# A nanobody against an Acidobacteriota pyrophosphokinase, residue by residue

The target is 2-amino-4-hydroxy-6-hydroxymethyldihydropteridine pyrophosphokinase, an enzyme of folate biosynthesis, from unclassified Acidobacteriota.

Target sequence: MFHTFTMRIFLALGSNLEKREGYLQSGIRGLANLGIDIVRCASLYSTEPRDVLDQPRFINTAVEAATVLSPDELLSACLEVEKENQRTRHATKGPRTLDIDIIFYGNQIVQTGRLIIPHPRFAARRFVLVPLAEIAPQFIDPVSGKTIATLLERCPDRGDVRLAGTLQQFS

Starting binder, a 115-residue nanobody (VHH): QLQLVESGGGLVQAGGSMRLSCAASRNIIRQAVGWHRQAPGKQRELVAKIYKTASDYADSVKGRFTISRDNTKNTVYLQMNSLKVEDTAVYYCAAGEVFSTEPYWGQGTQVTVSS

This is the structural model for those sequences.
Amino acid sequence: MFHTFTMRIFLALGSNLEKREGYLQSGIRGLANLGIDIVRCASLYSTEPRDVLDQPRFINTAVEAATVLSPDELLSACLEVEKENQRTRHATKGPRTLDIDIIFYGNQIVQTGRLIIPHPRFAARRFVLVPLAEIAPQFIDPVSGKTIATLLERCPDRGDVRLAGTLQQFS
Amino acid sequence: QLQLVESGGGLVQAGGSMRLSCAASRNIIRQAVGWHRQAPGKQRELVAKIYKTASDYADSVKGRFTISRDNTKNTVYLQMNSLKVEDTAVYYCAAGEVFSTEPYWGQGTQVTVSS
């Protein structure tokens, strides 16, 4: 029944450029324009680069969404949103402006040449687990059988992840 | 309660076209809507679904069927082109809230494709 209409998905979003909150807002709006309904958005979290402290910090968040898109179509939509954010800022050069990773697609395990869901390294990344635990601490990872809260508790990553704010709206 | 009424079914020759309508008793802008079909002796199968601006299709109908919605009329359509005898079935409209496990169903409309 659930698979017949919409799929519950979780995405991780990040940006490390000067106007990174704006890129996150634009990313969420772009997803919505492609029919990916953002149901909840986590707070914004700041992550310091481990090797060089004077480099720009990452801002990370996570969203819970609903979609009728297949996993491959969802990947294409995420790539389109990333591309649109890079293309629309001609005056800015440098690292990627917006990263969107698919973390979960319901309770499905997808392993193709182009797509692995759940994301293969999410459970080792505090900057993914912290925002996910805010919005869905009891969601069960289909691979490990553990909740997101348990995965965060056991996460080997010691990286500093600090609350940095919230987005005002999703559109 | 949300009520769904399908219409537009009937008899059509193979290769022909037909458009089904699913009229909802109230606003369905935040509902996911699917068309399902059940041929005699077969299990009911999802044919197409739509939510917001995104849609998806069963492999057997991709390129031939198009689902669309008109939110001003609370109506969802299924345009069926290049119909085959194996498309013969009762077609049902179903609608549900995000993450719902209890969809609302219409009564169904018969589509018969003759050779």

Numbering runs sequentially along each chain and follows no antibody scheme. Nothing here is measured: the structures are predicted, and each replacement's effect is inferred from a computed assessment of the interface.

The site joins the target's N-terminal loop, around Phe5 and Thr6, to a strand surface bearing Met7, Arg8, Asp37, Val39 and Ala66. Beside these lie loop residues Gly35, Val68 and Leu69 and helix residues Asn33 and Glu73. The nanobody engages this surface with its three binding loops, chiefly CDR2 and CDR3. Each step makes one replacement in the incumbent, the best design so far, and is judged against it.

## Step 1: Val98→His

Val98→His, in CDR3, is predicted to be damaging. The valine only brushes target Thr6, Asp37 and Ala66, and with histidine the binder can no longer be placed reliably. A larger, more polar ring may fit poorly here, though such light contacts offer little explanation. Val98 stays.

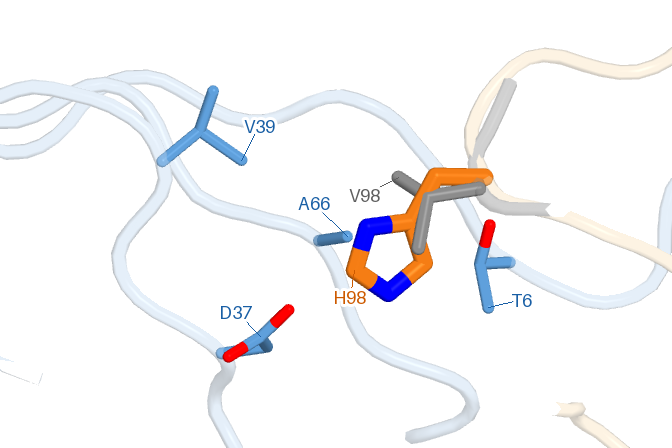
Val98→His, with the old side chain in gray, the new one in orange, and target Thr6, Asp37, Val39 and Ala66 in blue. In every panel, a dashed line is a polar contact in that particular model; a bond that most other predictions lack is treated as absent in the text.

## Step 2: Tyr51→Gly

In CDR2, Tyr51→Gly is predicted to be damaging. The tyrosine lies against target Thr6, Asp37 and Val68 and hydrogen-bonds to the aspartate. Glycine gives up both the ring and its hydroxyl, which probably explains why the variant's docking is uncertain. The tyrosine is kept.

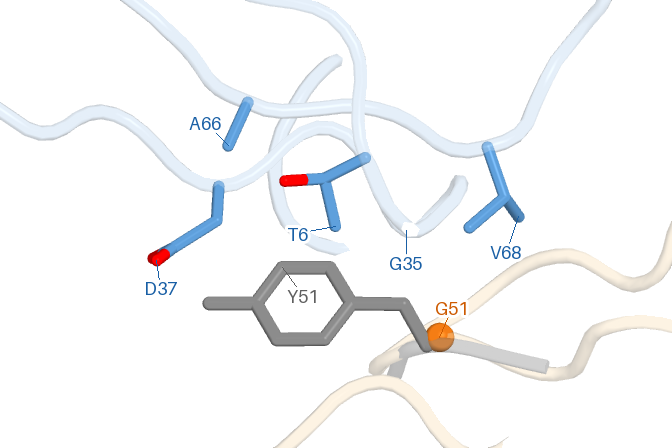
Tyr51→Gly laid onto the incumbent's pose, with target Thr6, Asp37 and Val68.

## Step 3: Pro103→Ile

The prediction for Pro103→Ile, in CDR3, is that it is damaging. Proline rests on target Phe5, whereas the isoleucine variant has no dependable placement. Hydrophobicity alone seems insufficient, and the β-branched shape may be awkward here. The starting design remains the incumbent.

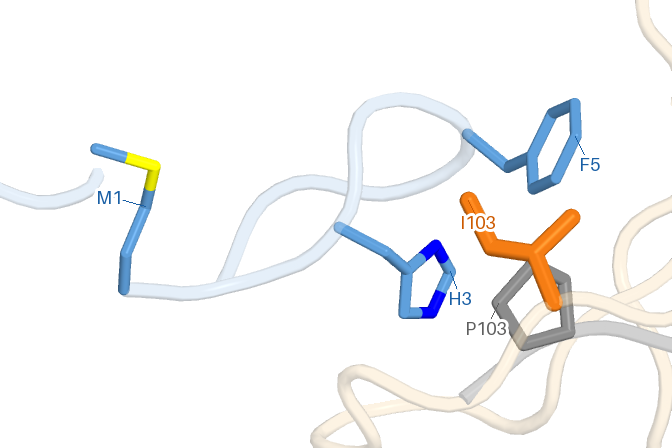
Pro103→Ile beside target Met1, His3 and Phe5.

## Step 4: Asp56→Asn

Asp56→Asn, in CDR2, is predicted to be strongly advantageous. The aspartate holds a negative charge close to the equally negative target Glu73. Asparagine has nearly the same shape, but its neutral amide can donate a hydrogen bond, and in the model it makes one to that glutamate. Turning a repulsion into an attraction is the likely source of the gain. Asn56 is carried forward.

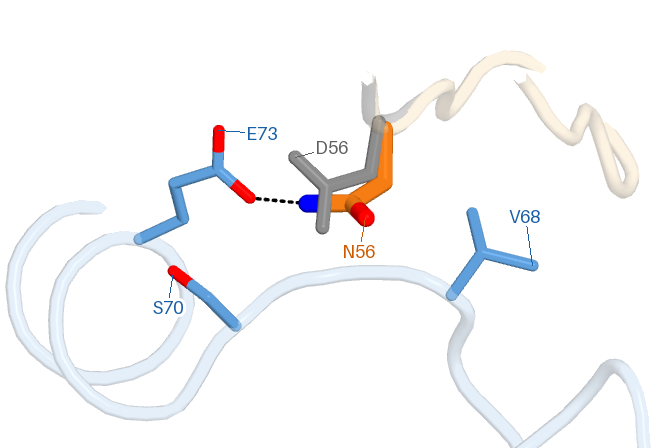
Asp56→Asn with target Val68, Ser70 and Glu73.

## Step 5: Ala54→Tyr

Two residues away in CDR2, Ala54→Tyr is predicted to be severely damaging. The alanine's methyl group nestles against target Gly35 and Leu69, and with tyrosine the complex becomes poorly defined. So close to the target's backbone, there is probably no room for a ring. Ala54 stays.

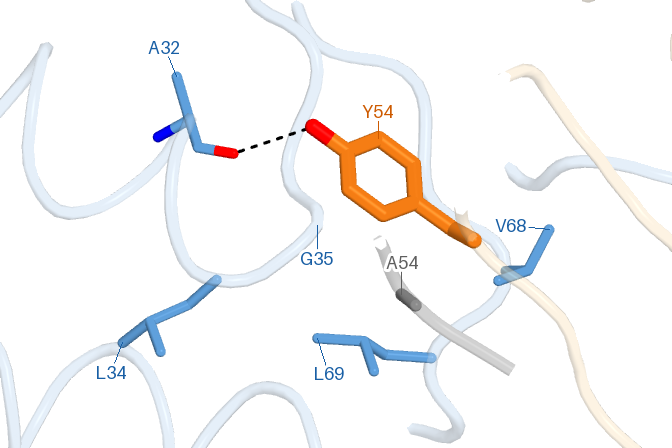
Ala54→Tyr near target Leu34, Gly35, Val68 and Leu69.

## Step 6: Thr53→Ser

Thr53→Ser, also in CDR2, is predicted to be tolerated, leaving the design essentially level with the incumbent. Both residues hydrogen-bond to the backbone of target Asn33 and Gly35. This suggests that their shared hydroxyl matters and threonine's methyl adds little. With no gain, Thr53 is retained.

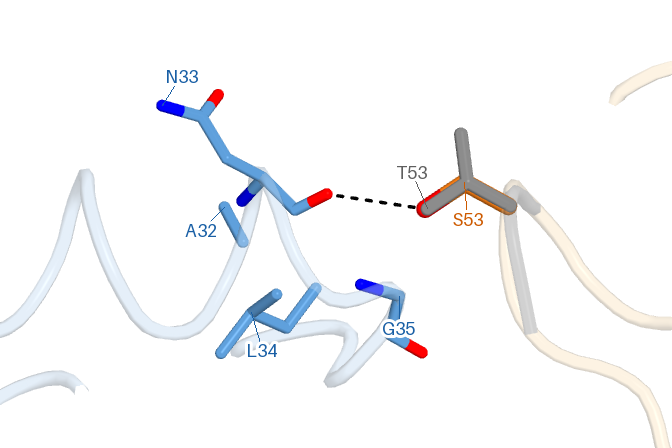
Thr53→Ser alongside target Asn33, Leu34 and Gly35.

## Step 7: Ala95→Thr

At the base of CDR3, Ala95→Thr is predicted to be highly damaging. Either residue merely grazes target Phe5, so the contacts do not explain the loss. A branched side chain might disturb the way the loop leaves the framework, but that is conjecture. The incumbent keeps alanine.

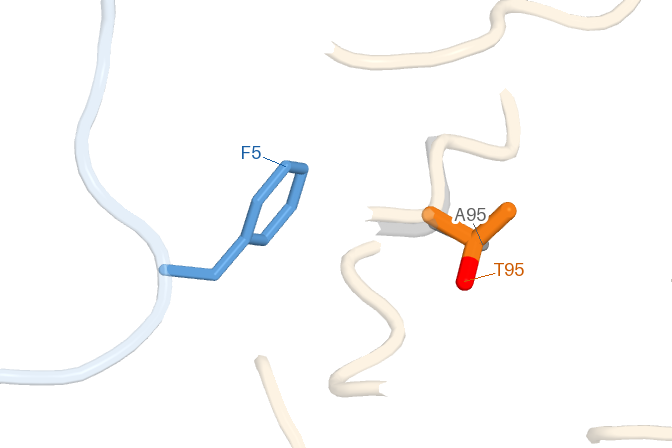
Ala95→Thr and target Phe5.

## Step 8: Tyr51→Lys

Tyr51→Lys is predicted to be very damaging. In principle a lysine could pair with target Asp37, the tyrosine's hydrogen-bond partner, yet no trustworthy arrangement of the complex emerges. Taken with the glycine result, this suggests that the position needs the flat ring against target Thr6 and Val68, and that a flexible, charged chain cannot stand in. Tyr51 remains.

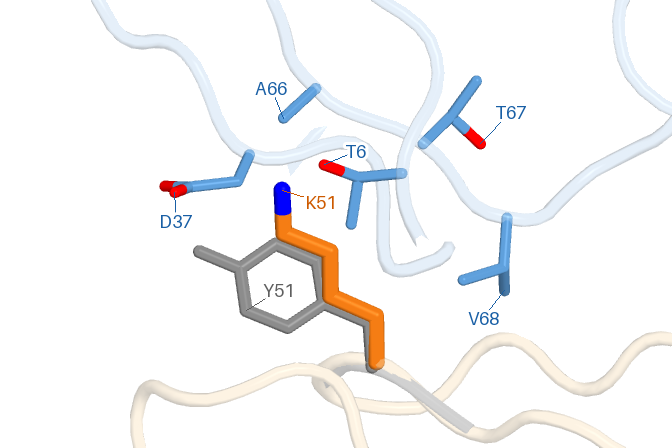
Tyr51→Lys superimposed on the incumbent's pose, with target Thr6, Asp37 and Val68.

## Step 9: Ala32→Val

In the binder's CDR1, Ala32→Val is predicted to be severely damaging. Valine keeps the alanine's contact with target Phe5 and also reaches Thr6, but the interface shifts around it. Binder Val98 gains a backbone hydrogen bond to target Thr6, and binder Trp105 meets target Phe2. Meanwhile binder Asn56 loses its bond to target Glu73, and binder Phe99 loses both its backbone bond to target Thr6 and its contact with Met7.

The added bulk appears to nudge the partners out of register, with the new contacts worth less than the old. Alanine is kept.

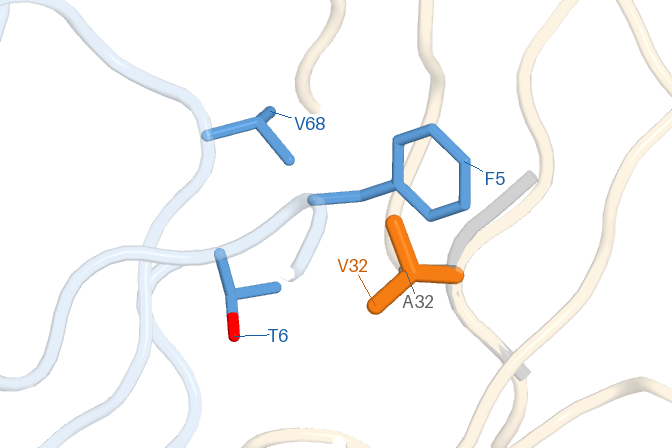
Ala32→Val with target Phe5, Thr6 and Val68.

## Step 10: Gly34→Arg

Another CDR1 replacement, Gly34→Arg, is predicted to be highly damaging. The glycine is just within reach of target Phe5, and with arginine the binder's position is unresolved. Having no side chain here probably leaves space for the target's ring, space that a long, charged residue would invade. Gly34 stays.

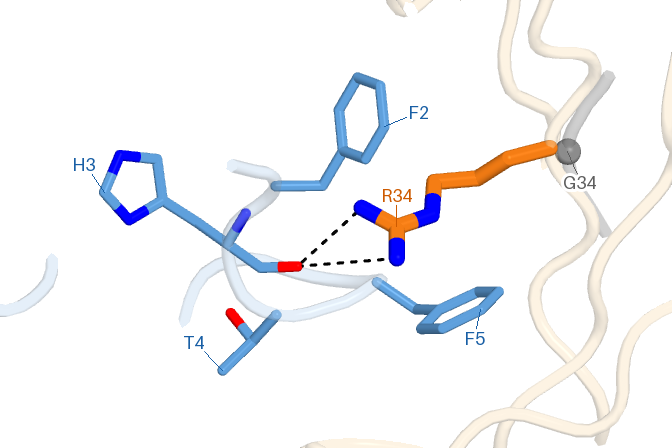
Gly34→Arg beside target Phe2, His3, Thr4 and Phe5.

## Step 11: Ser55→Phe

Back in CDR2, Ser55→Phe is predicted to be damaging. Serine makes only glancing contact with target Val68, Leu69 and Glu73, and phenylalanine does no more, while binder Lys52 loses its contact with target Gly35. The ring seems to unsettle the loop without finding a surface to cover. The incumbent is unchanged.

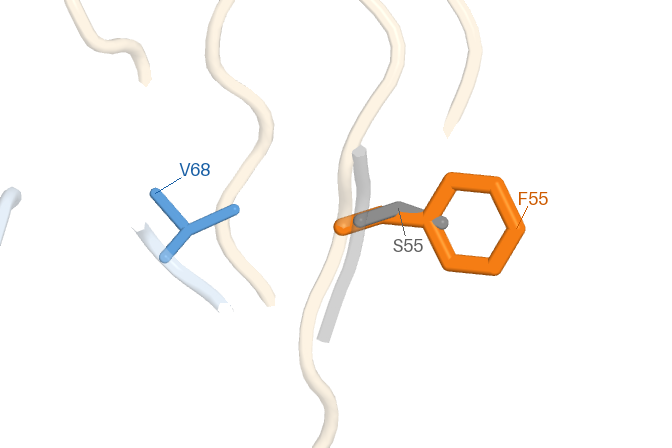
Ser55→Phe near target Val68.

## Step 12: Pro103→Phe

Pro103→Phe, in CDR3, is predicted to be advantageous. Where proline meets only target Phe5, phenylalanine lies along His3, Thr4 and Phe5, and the binder's framework Leu46 now also closes on target Phe5. A broad, flat ring plausibly covers this N-terminal stretch in a way that neither proline nor isoleucine can. Phe103 joins Asn56 in the incumbent.

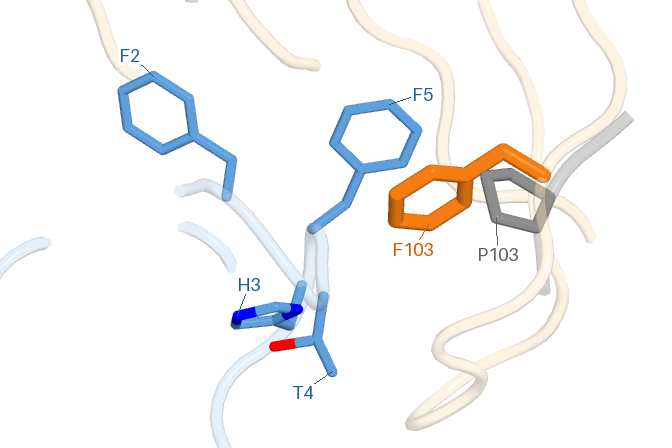
Pro103→Phe with target His3, Thr4 and Phe5.

## Step 13: Phe103→Met

At the same position, Phe103→Met is predicted to be damaging. Methionine holds on to target Phe5 but gives up His3 and Thr4, and binder Phe99 comes away from target Met7. With two aliphatic side chains now faring poorly here, the aromatic face looks like the useful feature. Phe103 is retained.

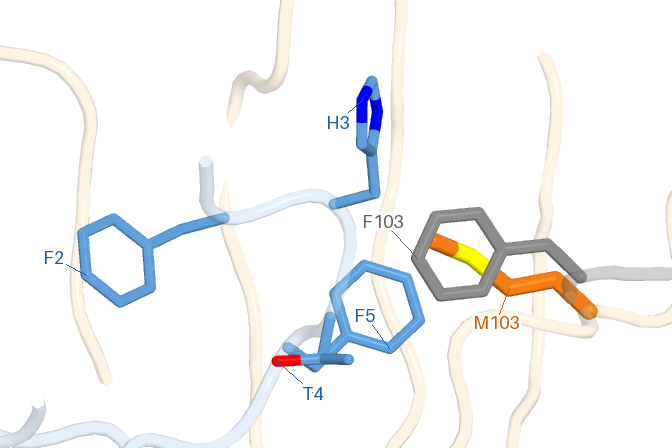
Phe103→Met alongside target His3, Thr4 and Phe5.

## Step 14: Lys49→Val

The CDR2 replacement Lys49→Val is predicted to be damaging. Lysine lies against target Phe5 and Val68 and hydrogen-bonds to the Phe5 backbone. Valine preserves both packing contacts but lacks that bond, and binder Asn56 switches from target Glu73 to the backbone of Val68. Lysine probably suits the spot because it offers both a nonpolar stem and a polar tip. It stays.

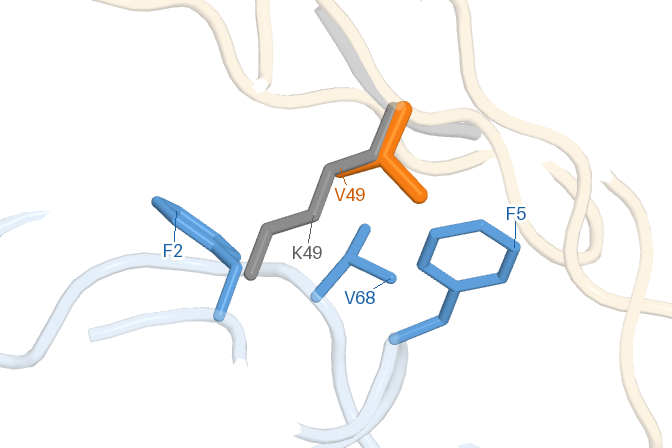
Lys49→Val with target Phe2, Phe5 and Val68.

## Step 15: Ser55→Leu

Ser55→Leu is predicted to be strongly damaging. Like serine, leucine only skims target Val68, Leu69 and Glu73, and elsewhere binder Leu46 parts from target Phe5. These changes hardly account for so large a loss, although the phenylalanine result also argues against hydrophobic bulk here. Serine is kept.

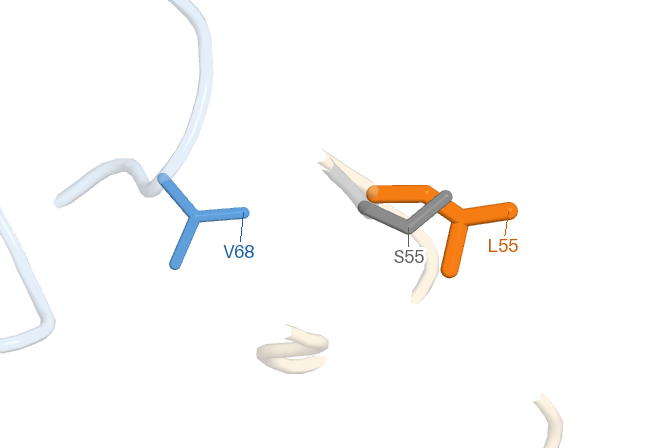
Ser55→Leu beside target Val68.

## Step 16: Ala54→Gly

For Ala54→Gly, the predicted effect is severely damaging. The methyl that sits against target Gly35 and Leu69 is gone, and the binder has no well-defined seat. Glycine may leave a gap and loosen CDR2. Since tyrosine also does badly, the acceptable size range appears narrow. Ala54 remains.

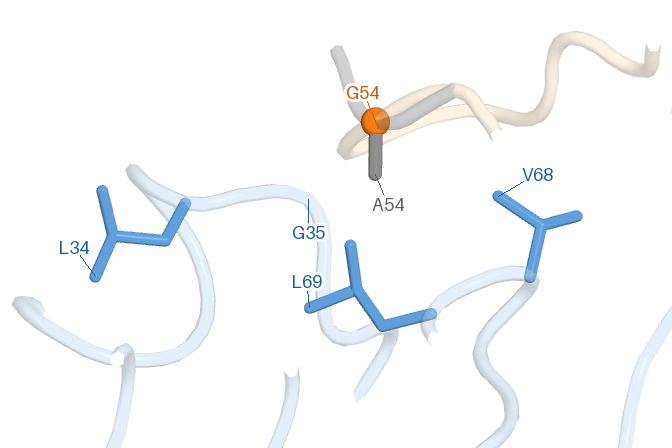
Ala54→Gly laid onto the incumbent's pose, with target Gly35, Val68 and Leu69.

## Step 17: Phe99→Gly

In CDR3, Phe99→Gly is predicted to be very damaging. The phenylalanine spreads over target Met7, Arg8, Val39 and Ala66, while its backbone hydrogen-bonds to target Thr6. Glycine retains only a faint contact with that threonine, and binder Leu46 loses target Phe5. The ring is probably the loop's main anchor on the largely nonpolar strand surface, and it stays.

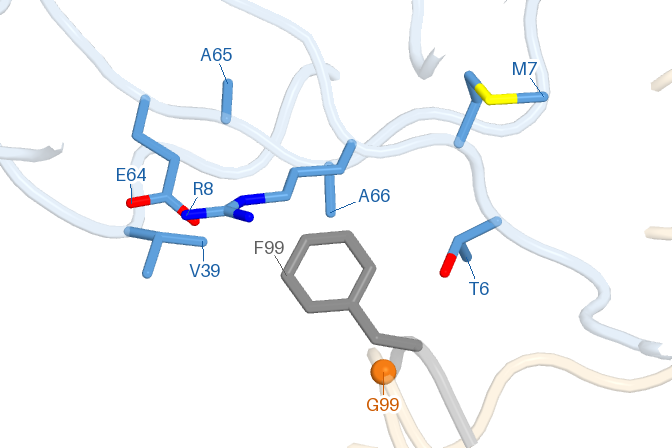
Phe99→Gly with target Thr6, Met7, Arg8, Val39 and Ala66.

## Step 18: Gly96→Ala

Gly96→Ala, also in CDR3, is predicted to be advantageous. Glycine scarcely reaches target Phe5, whereas alanine sits against it. The methyl likely fills a small gap beside the ring and may also stiffen the loop. Ala96 is carried forward.

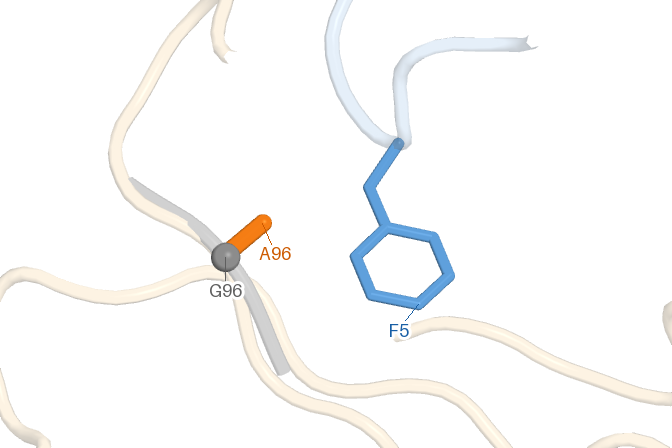
Gly96→Ala and target Phe5.

## The best design and what the target wants

The best design combines Asp56→Asn, Gly96→Ala and Pro103→Phe. It is predicted to be far better than the start, and its interface is modelled with confidence.

Final sequence: QLQLVESGGGLVQAGGSMRLSCAASRNIIRQAVGWHRQAPGKQRELVAKIYKTASNYADSVKGRFTISRDNTKNTVYLQMNSLKVEDTAVYYCAAAEVFSTEFYWGQGTQVTVSS

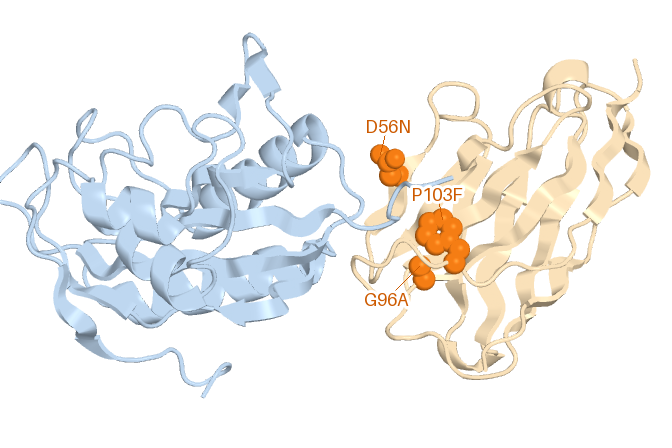
The final complex, with the target in pale blue, the binder in pale orange and the side chains that differ from the start as orange spheres.

The predictions favor a snug enclosure for target Phe5, built from binder Ala32, His36, Leu46, Lys49, Ala94, Ala96 and Phe103, with binder Trp105 resting on target Met1. In the binder they prefer alanine at 32, 95 and 96, glycine at 34, an aromatic ring at 103, and a lysine at 49 that can reach the target's backbone.

On the target's strands, the predictions favor two aromatic residues: binder Phe99 over the patch around target Met7 and Val39, and binder Tyr51 hydrogen-bonded to target Asp37. Further along CDR2, they call for a small hydroxyl residue at 53, alanine at 54, serine at 55 and a neutral hydrogen-bond donor at 56, facing target Glu73.

They disfavor a negative charge near that glutamate, loss of the rings at binder positions 51, 99 and 103, and loss of the methyl at 54. The larger side chains tried at 32, 34, 54, 55, 95 and 98 are all predicted to be damaging. Added bulk appears to help only where it reaches the target and leaves the existing contacts in place.